Target, UPF0102 protein RT761_00070 from Atribacterota: MESTSKRIGQMGEEIASRIVTRRGKMKIIERNYRSRIGEIDIIARDRNTLVFIEVKTRAVLNAGFPEDSVTQYKQEKIRKVALYYLMSHGYNPNSIVFRFDVVSITFTGNDFAHPSIKYYKNAF

Starting antibody Fv: VH: QVQLVQSGAEVKKPGSSVKVSCKASGGTFSDVFIHWVRQAPGQGLEWMGIIHPKRGVTYYNQRFKGRVTITADESTSTAYMELSSLRSEDTAVYYCARSKPFSYMYFAMDVWGQGTLVTVSS VL: DIVMTQTPLSLSVTPGQPASISCRSSQSIPKLFGITLLHWYLQKPGQSPQLLIYEVSNRFSGVPDRFSGSGSGTDFTLKISRVEAEDVGVYYCMQYNPGHVTFGQGTKLEIK

Predicted starting complex, target first:
């Protein structure tokens, strides 16, 4: 049986995917990309730009807000995985435009129907 | 410790092709890049191209466009470089070298093969 | 393509004395993660090249601390604080621009 934390994370990734495609008008290339050096939650294309997306999902009991930022260590790791992705998939690094975005999804109390969603373009 | 062992020296005629092999031992070919670099007698190093052995993705120095083909066989941990339409100026020592993306040494070549002398003469 | 120009092309040094090798790029080297992908190699006589310094200033494993690298933009320097007999060989700088790798022409270090 999956933990409550794992189920909340799965809900957040599904919501993020819908935000990316329906509101962002992006084409998802891959979800949950894994390599020996790390993972990327969503890889999408926004016209001529390749977008690497970190999904932060959490559930809080009250109105207190944890920080939406991605740690410097995590940022460095995501950048390294993205560079490996580019080079291993035949992209021309001199002509490809790419960016890093963050989707923050917060569930308050037991209300999983109305999460708070914040999208940070070029977050790092 | 990972070692790169290359095939032996070759003597070739102008217009022919050469294929040099580079076998990894003591490590894995997954999640690395293999470079090919040559050095003409008394000259400096010249980068020829790179391959991701697992996916087969390659990038070539435009100077060699159309003449160099780099391939790899992950199951045997062996990379290959084939240079066609050989000329006398292609006489050189050909090196393979590895770079690992999961260290801070991105695209630095931390392990080199012993080199393969290719002599092109009529 | 980015051209890497090394000076001097040849250097003769008395053991125990310092040495300095310059590497200049034709244009600023692109950064990844805020890091300049400029590396230094040593090719000892009759040997394959070996990595000395990666990402401008970081010594590779097993490289003595008498070797140091510095620089930014278009100007980079490799220094040897006290040259030893084992340091003889040809030193190459190398820049990585994604998809394109360029070496300097080399600097031959000899012992007087």
């Amino acid at each position: 049986m999956e933990s409550t934390s794992k189920r909340i994370g799965q809900m957040g990734e599904e919501i993020a995917s819908r935000i990316v495609t329906r509101r962002g008008k992006m084409k998802i290339i891959e979800r949950n990309y894994r390599s020996r050096i790390g993972e990327i939650d969503i890889i999408a294309r926004d016209r001529n730009t390749l977008v690497f997306i970190e999904v932060k999902t959490r559930a809080v009991l009250n109105a207190g807000f944890p920080e939406d930022s991605v740690t410097q260590y995590k940022q460095e790791k995501i950048r390294k995985v993205a560079l490996y992705y580019l080079m291993s998939h035949g992209y021309n690094p001199n002509s490809i435009v790419f960016r890093f975005d963050v989707v923050s999804i917060t569930f308050t109390g037991n209300d999983f129907a109305h999460p708070s969603i914040k999208y940070y373009k070029n977050a790092f | 410790q990972v070692q790169l062992v290359q095939s032996g020296a070759e003597v070739k005629k102008p217009g022919s092709s050469v294929k040099v092999s580079c076998k990894a031992s003591g490590g894995t070919f997954s999640d690395v890049f293999i470079h090919w670099v040559r050095q003409a007698p008394g000259q400096g190093l010249e980068w020829m191209g790179i391959i991701h052995p697992k996916r087969g993705v390659t990038y070539y120095n435009q100077r060699f466009k159309g003449r160099v083909t780099i391939t790899a066989d992950e199951s045997t941990s062996t990379a290959y470089m084939e240079l066609s339409s050989l000329r006398s100026e292609d006489t050189a020592v050909y090196y393979c070298a590895r770079s690992k993306p999961f260290s801070y040494m991105y695209f630095a070549m931390d392990v080199w093969g012993q080199g393969t002398l290719v002599t092109v003469s009529s | 393509d980015i051209v890497m120009t090394q000076t001097p092309l040849s250097l003769s040094v008395t053991p125990g004395q310092p040495a300095s090798i310059s590497c200049r790029s034709s244009q600023s080297i692109p950064k990844l993660f805020g890091i300049t992908l400029l590396h230094w190699y040593l090719q000892k006589p009759g040997q394959s090249p070996q990595l000395l310094i990666y990402e401008v200033s970081n010594r590779f494993s097993g490289v003595p601390d008498r070797f140091s690298g510095s620089g930014s933009g278009t100007d980079f320097t490799l220094k040897i604080s006290r040259v030893e007999a084992e340091d003889v060989g040809v030193y190459y700088c190398m820049q990585y621009n994604p998809g394109h790798v360029t070496f300097g022409q080399g600097t031959k270090l000899e012992i007087k």

The site covers a helical stretch of the target from Y73 to H89, the following loop through N94, strand residues F98 and F100, and loop residues R36 and I37. Binder residues are marked HC (heavy chain) or LC (light chain) and numbered sequentially along each chain; unmarked residues are the target's.

None of these binders has been made or tested, so structures and outcomes alike are computed. Each mutant is compared with the template, the best design so far.

## Mutant 1

HC D31 forms a salt bridge with R36 and a hydrogen bond with Y84, while HC F107 rests against L83 and M87. How would HC D31->S + HC F107->G change the interaction?

Result: It would greatly weaken predicted binding. No reliable bound arrangement emerges. Losing the charge, the hydrophobic ring or both could be responsible.

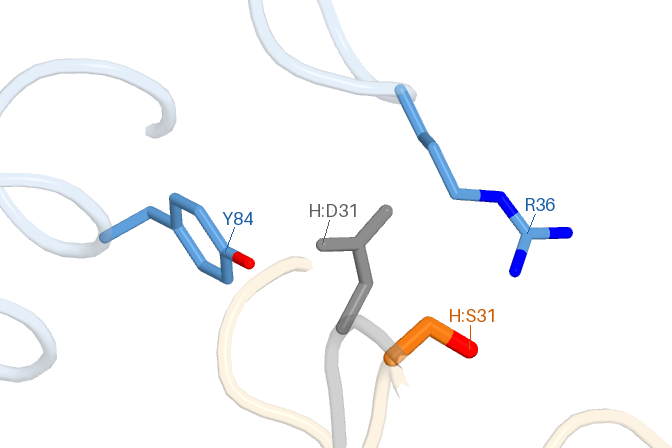
HC D31->S beside R36 and Y84, with the old side chain gray, the new one orange and target residues blue. These views use one predicted model apiece and draw its polar contacts as dashes; the text follows the consensus of the predictions, so the two can differ.

## Mutant 2

LC Y96, in CDR-L3, only grazes M87. What's the binding verdict on LC Y96->F?

Result: Favorable, with stronger predicted binding, and this becomes the template. LC F96 settles against M87, probably because a ring without the hydroxyl better suits the nonpolar methionine. Elsewhere, HC Y106 gains a hydrogen bond to the Y84 backbone, while HC Y104 leaves K80.

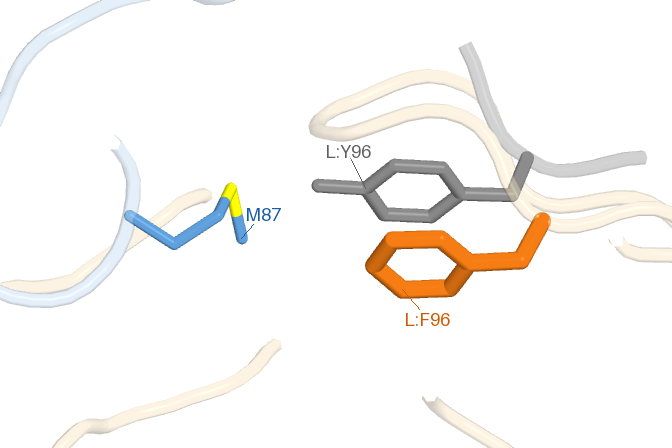
LC Y96->F beside M87.

## Mutant 3

HC Y106 touches I37, K80 and L83 and hydrogen-bonds to the backbone of K80 and Y84. LC I35 touches K80. Tighter or looser after HC Y106->I + LC I35->Y?

Result: Neither, really, in the prediction, so the template stays. HC I106 keeps only L83, and LC E55 loses its salt bridge with K80. LC Y35 adds a hydrogen bond to E76, which may offset the losses.

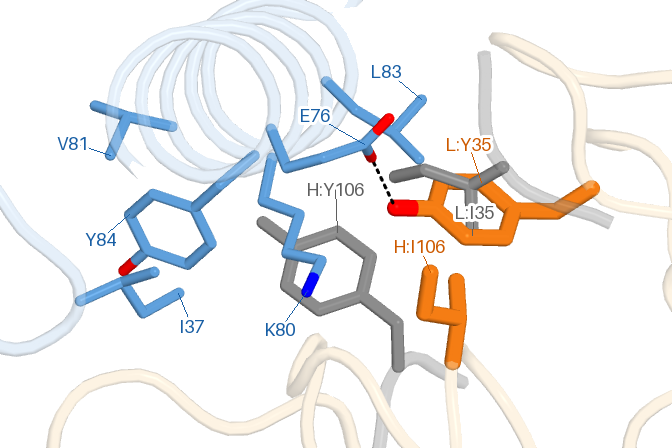
HC Y106->I + LC I35->Y among I37, E76, K80, L83 and Y84.

## Mutant 4

HC V57, in CDR-H2, lies against S88, H89 and G90 at the helix's end. Would HC V57->N make the binder better?

Result: Probably not; it is predicted to be worse. The asparagine hydrogen-bonds to the S88 backbone but packs only against G90. Valine's close fit seems worth more than a polar bond that must compete with water.

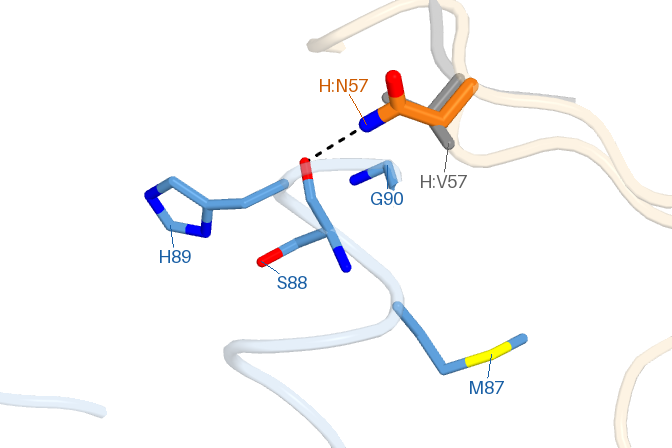
HC V57->N beside S88, H89 and G90.

## Mutant 5

HC Y106 bonds to the helix backbone, and LC F33 covers R79, A82, L83, L86, P93, F98 and F100. How would HC Y106->L + LC F33->A change the interaction?

Result: It is predicted to strengthen it, and both replacements enter the template. HC L106 keeps K80 and L83. LC A33 touches R79 and F98, and its backbone hydrogen-bonds to R79, as that of HC Y104 now does to K80. Smaller side chains may let the loops sit closer, though neither replacement can be credited alone.

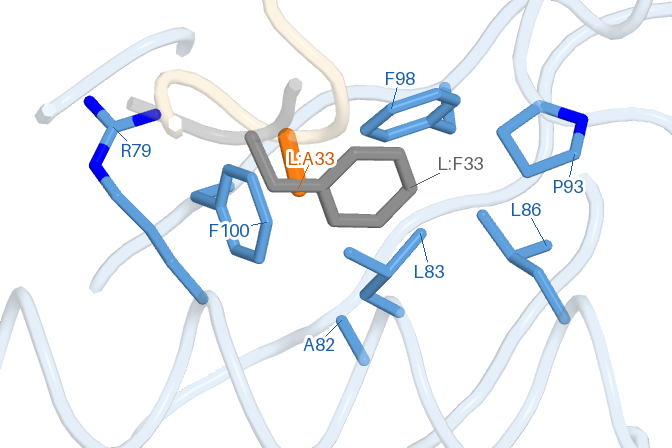
LC F33->A among R79, L83, L86, F98 and F100.

## Mutant 6

HC Y59, in CDR-H2, lies along M87, G90 and Y91 and hydrogen-bonds to the backbone of M87 and Y91. What's the verdict on HC Y59->I?

Result: Unfavorable, with weaker computed binding. Isoleucine reaches only M87, and HC R55 loses its bond to the S88 backbone. A short, branched side chain apparently cannot span this turn.

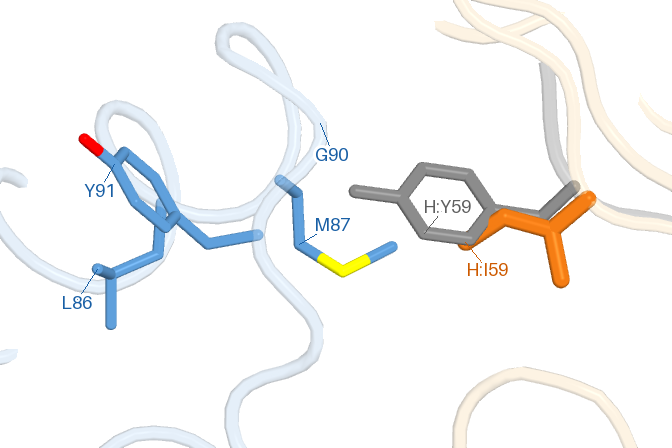
HC Y59->I beside M87, G90 and Y91.

## Mutant 7

HC L106 contacts K80 and L83, and LC P98 contacts M87 and P93. Tighter or looser after HC L106->E + LC P98->V?

Result: Looser, as modelled. HC E106 only skims the target, while LC V98 keeps proline's partners and adds N92. A charge beside nonpolar L83 is a plausible cost, but so is losing proline's rigidity.

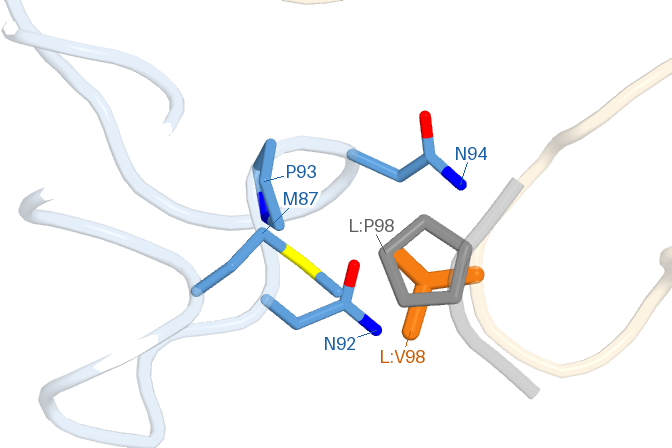
LC P98->V beside M87, N92 and P93.

## Mutant 8

HC H52 hydrogen-bonds to Y84 and sits against Y84 and S88, while LC F96 meets M87. Would HC H52->A + LC F96->L improve the binder?

Result: Probably not; the prediction is far worse. HC A52 retains only S88, and LC L96 has no lasting contact. Removing rings from both Y84 and M87 likely leaves the helix poorly held.

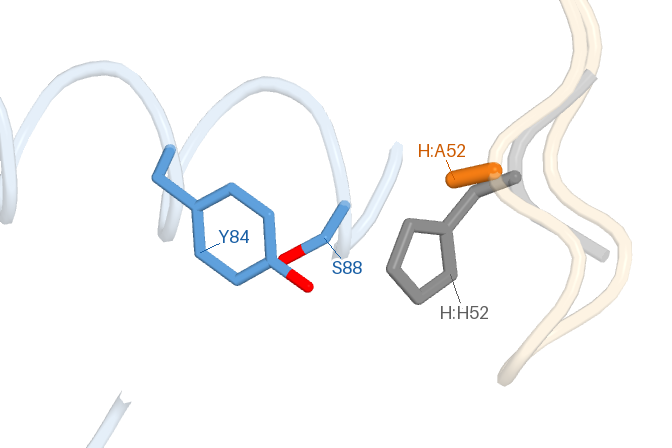
HC H52->A beside Y84 and S88.

## Mutant 9

HC Y59 spans M87, G90 and Y91, and HC P101, in CDR-H3, touches I37 and Y84. How would HC Y59->L + HC P101->M change the interaction?

Result: It is expected to weaken it. HC M101 keeps both partners, but HC L59 hardly reaches M87 and makes neither backbone bond. The contacts point to the lost tyrosine as the likelier cause.

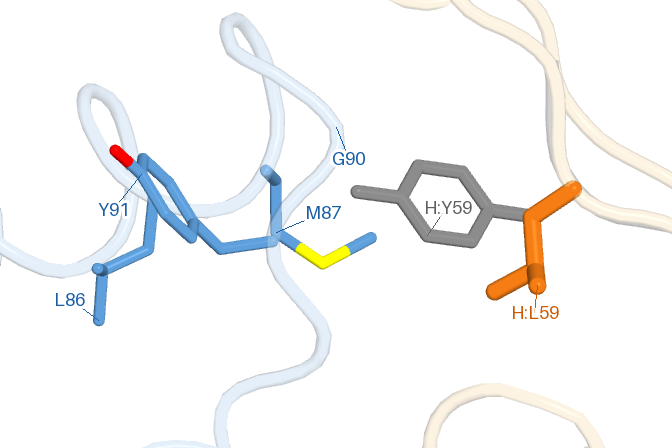
HC Y59->L beside M87, G90 and Y91.

## Mutant 10

LC A33, in CDR-L1, touches R79 and F98 and bonds to R79 through its own backbone. What's the verdict on LC A33->L?

Result: Indifferent, with no real change predicted, so alanine stays. Leucine keeps the backbone bond and covers A82, L83, L86, F98 and F100. The contacts do not explain why this wider coverage brings no gain.

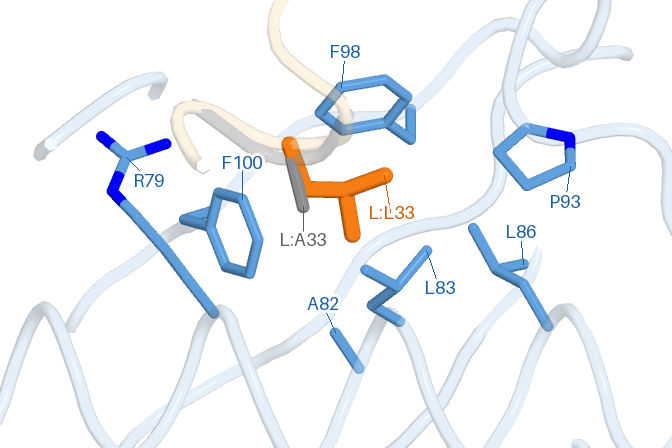
LC A33->L among R79, A82, L83, L86, F98 and F100.

## Mutant 11

HC F33, in CDR-H1, presses on Y84, M87 and S88. Tighter or looser after HC F33->Q?

Result: Much looser, by prediction, and the binder can no longer be placed reliably. Flexible, polar glutamine is probably a poor substitute for a flat ring on this largely nonpolar helix face.

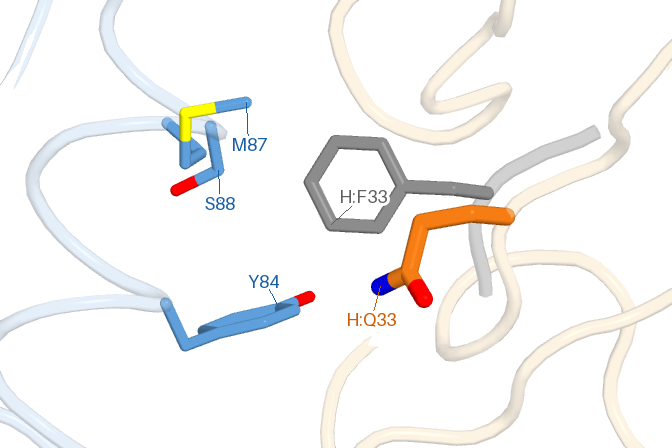
HC F33->Q beside Y84, M87 and S88.

## Mutant 12

HC K100, in CDR-H3, has no persistent target contact, and LC N97 hydrogen-bonds to N94. Would HC K100->D + LC N97->L make the binder better?

Result: Probably, yes; predicted binding improves, and both join the template. HC D100 forms a salt bridge with R36, which also gains a hydrogen bond from HC T28. LC L97 now rests against N94. Reversing the charge near an arginine plausibly helps, although the pair's effects are not separated.

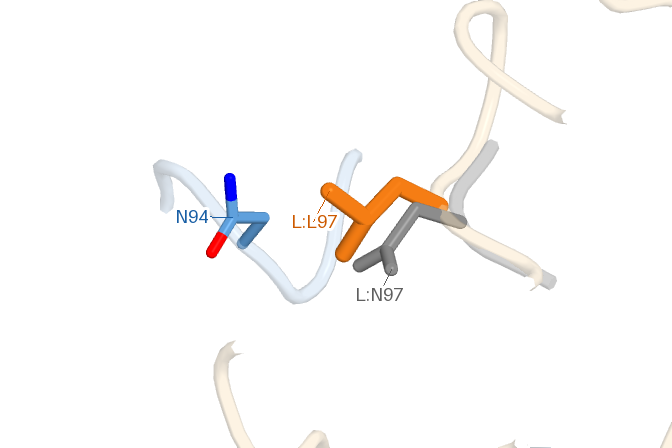
LC N97->L beside N94.

## Mutant 13

HC H52 engages Y84 and S88, and LC P30 touches N94. How would HC H52->R + LC P30->K change the interaction?

Result: It would sharply weaken modelled binding. HC R52 hydrogen-bonds to Y84 and S88 but no longer packs against Y84, and LC K30 trades packing for a hydrogen bond to N94. Bonds from long, flexible side chains may not repay the lost fit of compact rings.

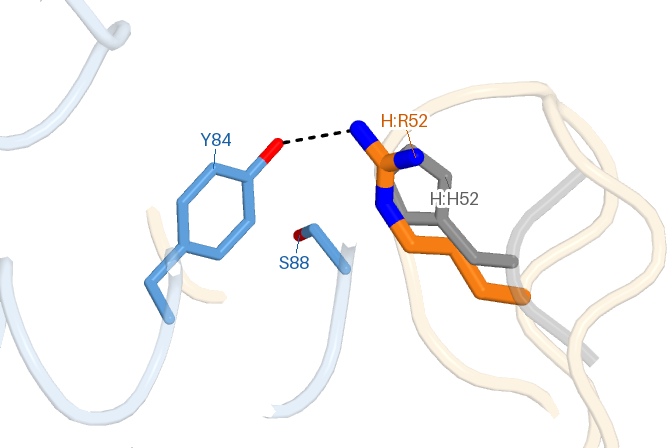
HC H52->R beside Y84 and S88.

## Mutant 14

HC Y59 still lies across M87, G90 and Y91. What's the verdict on HC Y59->L alone?

Result: Unfavorable, with weaker predicted binding. Leucine merely brushes M87, and nearby HC V57 loses H89. As with isoleucine, hydrophobicity without tyrosine's shape seems insufficient.

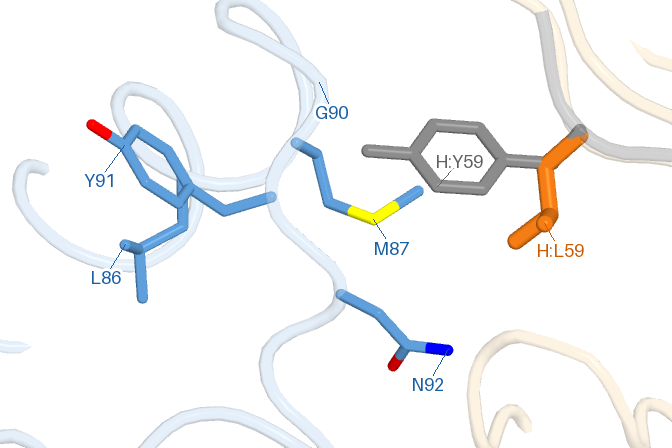
HC Y59->L beside M87, G90, Y91 and N92.

## Mutant 15

HC Y59 offers the same turn both a ring and a hydrogen-bonding hydroxyl. Tighter or looser after HC Y59->F?

Result: Neither, really, as computed, and the template keeps tyrosine. Phenylalanine loses the backbone bonds but lies against M87, G90 and N92. Since leucine and isoleucine both fare worse, the ring appears to matter more than the hydroxyl.

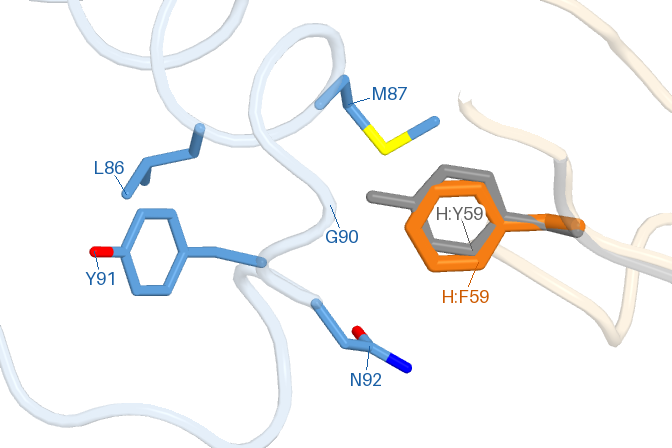
HC Y59->F beside M87, G90, Y91 and N92.

## Which design is best overall?

Mutant 12 is predicted to bind far better than the start. It carries HC K100->D + HC Y106->L + LC F33->A + LC Y96->F + LC N97->L.

Its sequence: VH: QVQLVQSGAEVKKPGSSVKVSCKASGGTFSDVFIHWVRQAPGQGLEWMGIIHPKRGVTYYNQRFKGRVTITADESTSTAYMELSSLRSEDTAVYYCARSDPFSYMLFAMDVWGQGTLVTVSS VL: DIVMTQTPLSLSVTPGQPASISCRSSQSIPKLAGITLLHWYLQKPGQSPQLLIYEVSNRFSGVPDRFSGSGSGTDFTLKISRVEAEDVGVYYCMQFLPGHVTFGQGTKLEIK

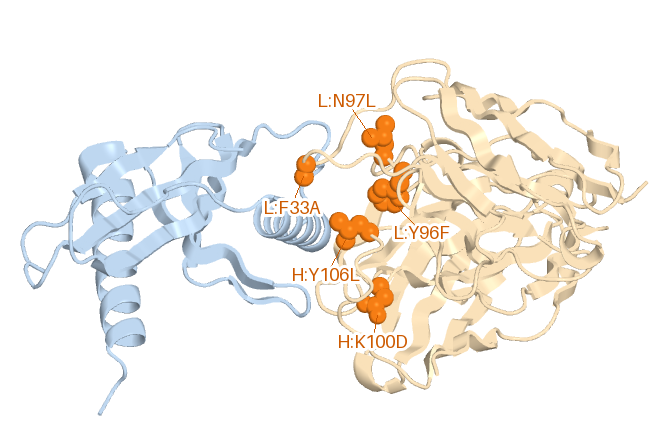
The whole final complex, with the target pale blue, the binder pale orange and side chains that differ from the start as orange spheres.

## What does this target want from a binder?

The predictions favor rings around Y84, M87 and the turn beyond: phenylalanine at HC 33 and LC 96, and tyrosine or phenylalanine at HC 59, with valine alongside at HC 57. Paired replacements suggest, less directly, histidine at HC 52, acidic residues at HC 31 and HC 100 for R36, and nonpolar ones at HC 106 and HC 107 for L83. LC 33 accepts alanine or leucine, both bonding to R79 through the backbone.

The predictions disfavor polar amides at HC 33 and HC 57 and branched aliphatic side chains at HC 59. Mutants placing a charge at HC 52 or HC 106 also fare worse, though each carries a second replacement. On this helix, a new hydrogen bond is generally not expected to make up for lost packing around Y84, M87 and S88.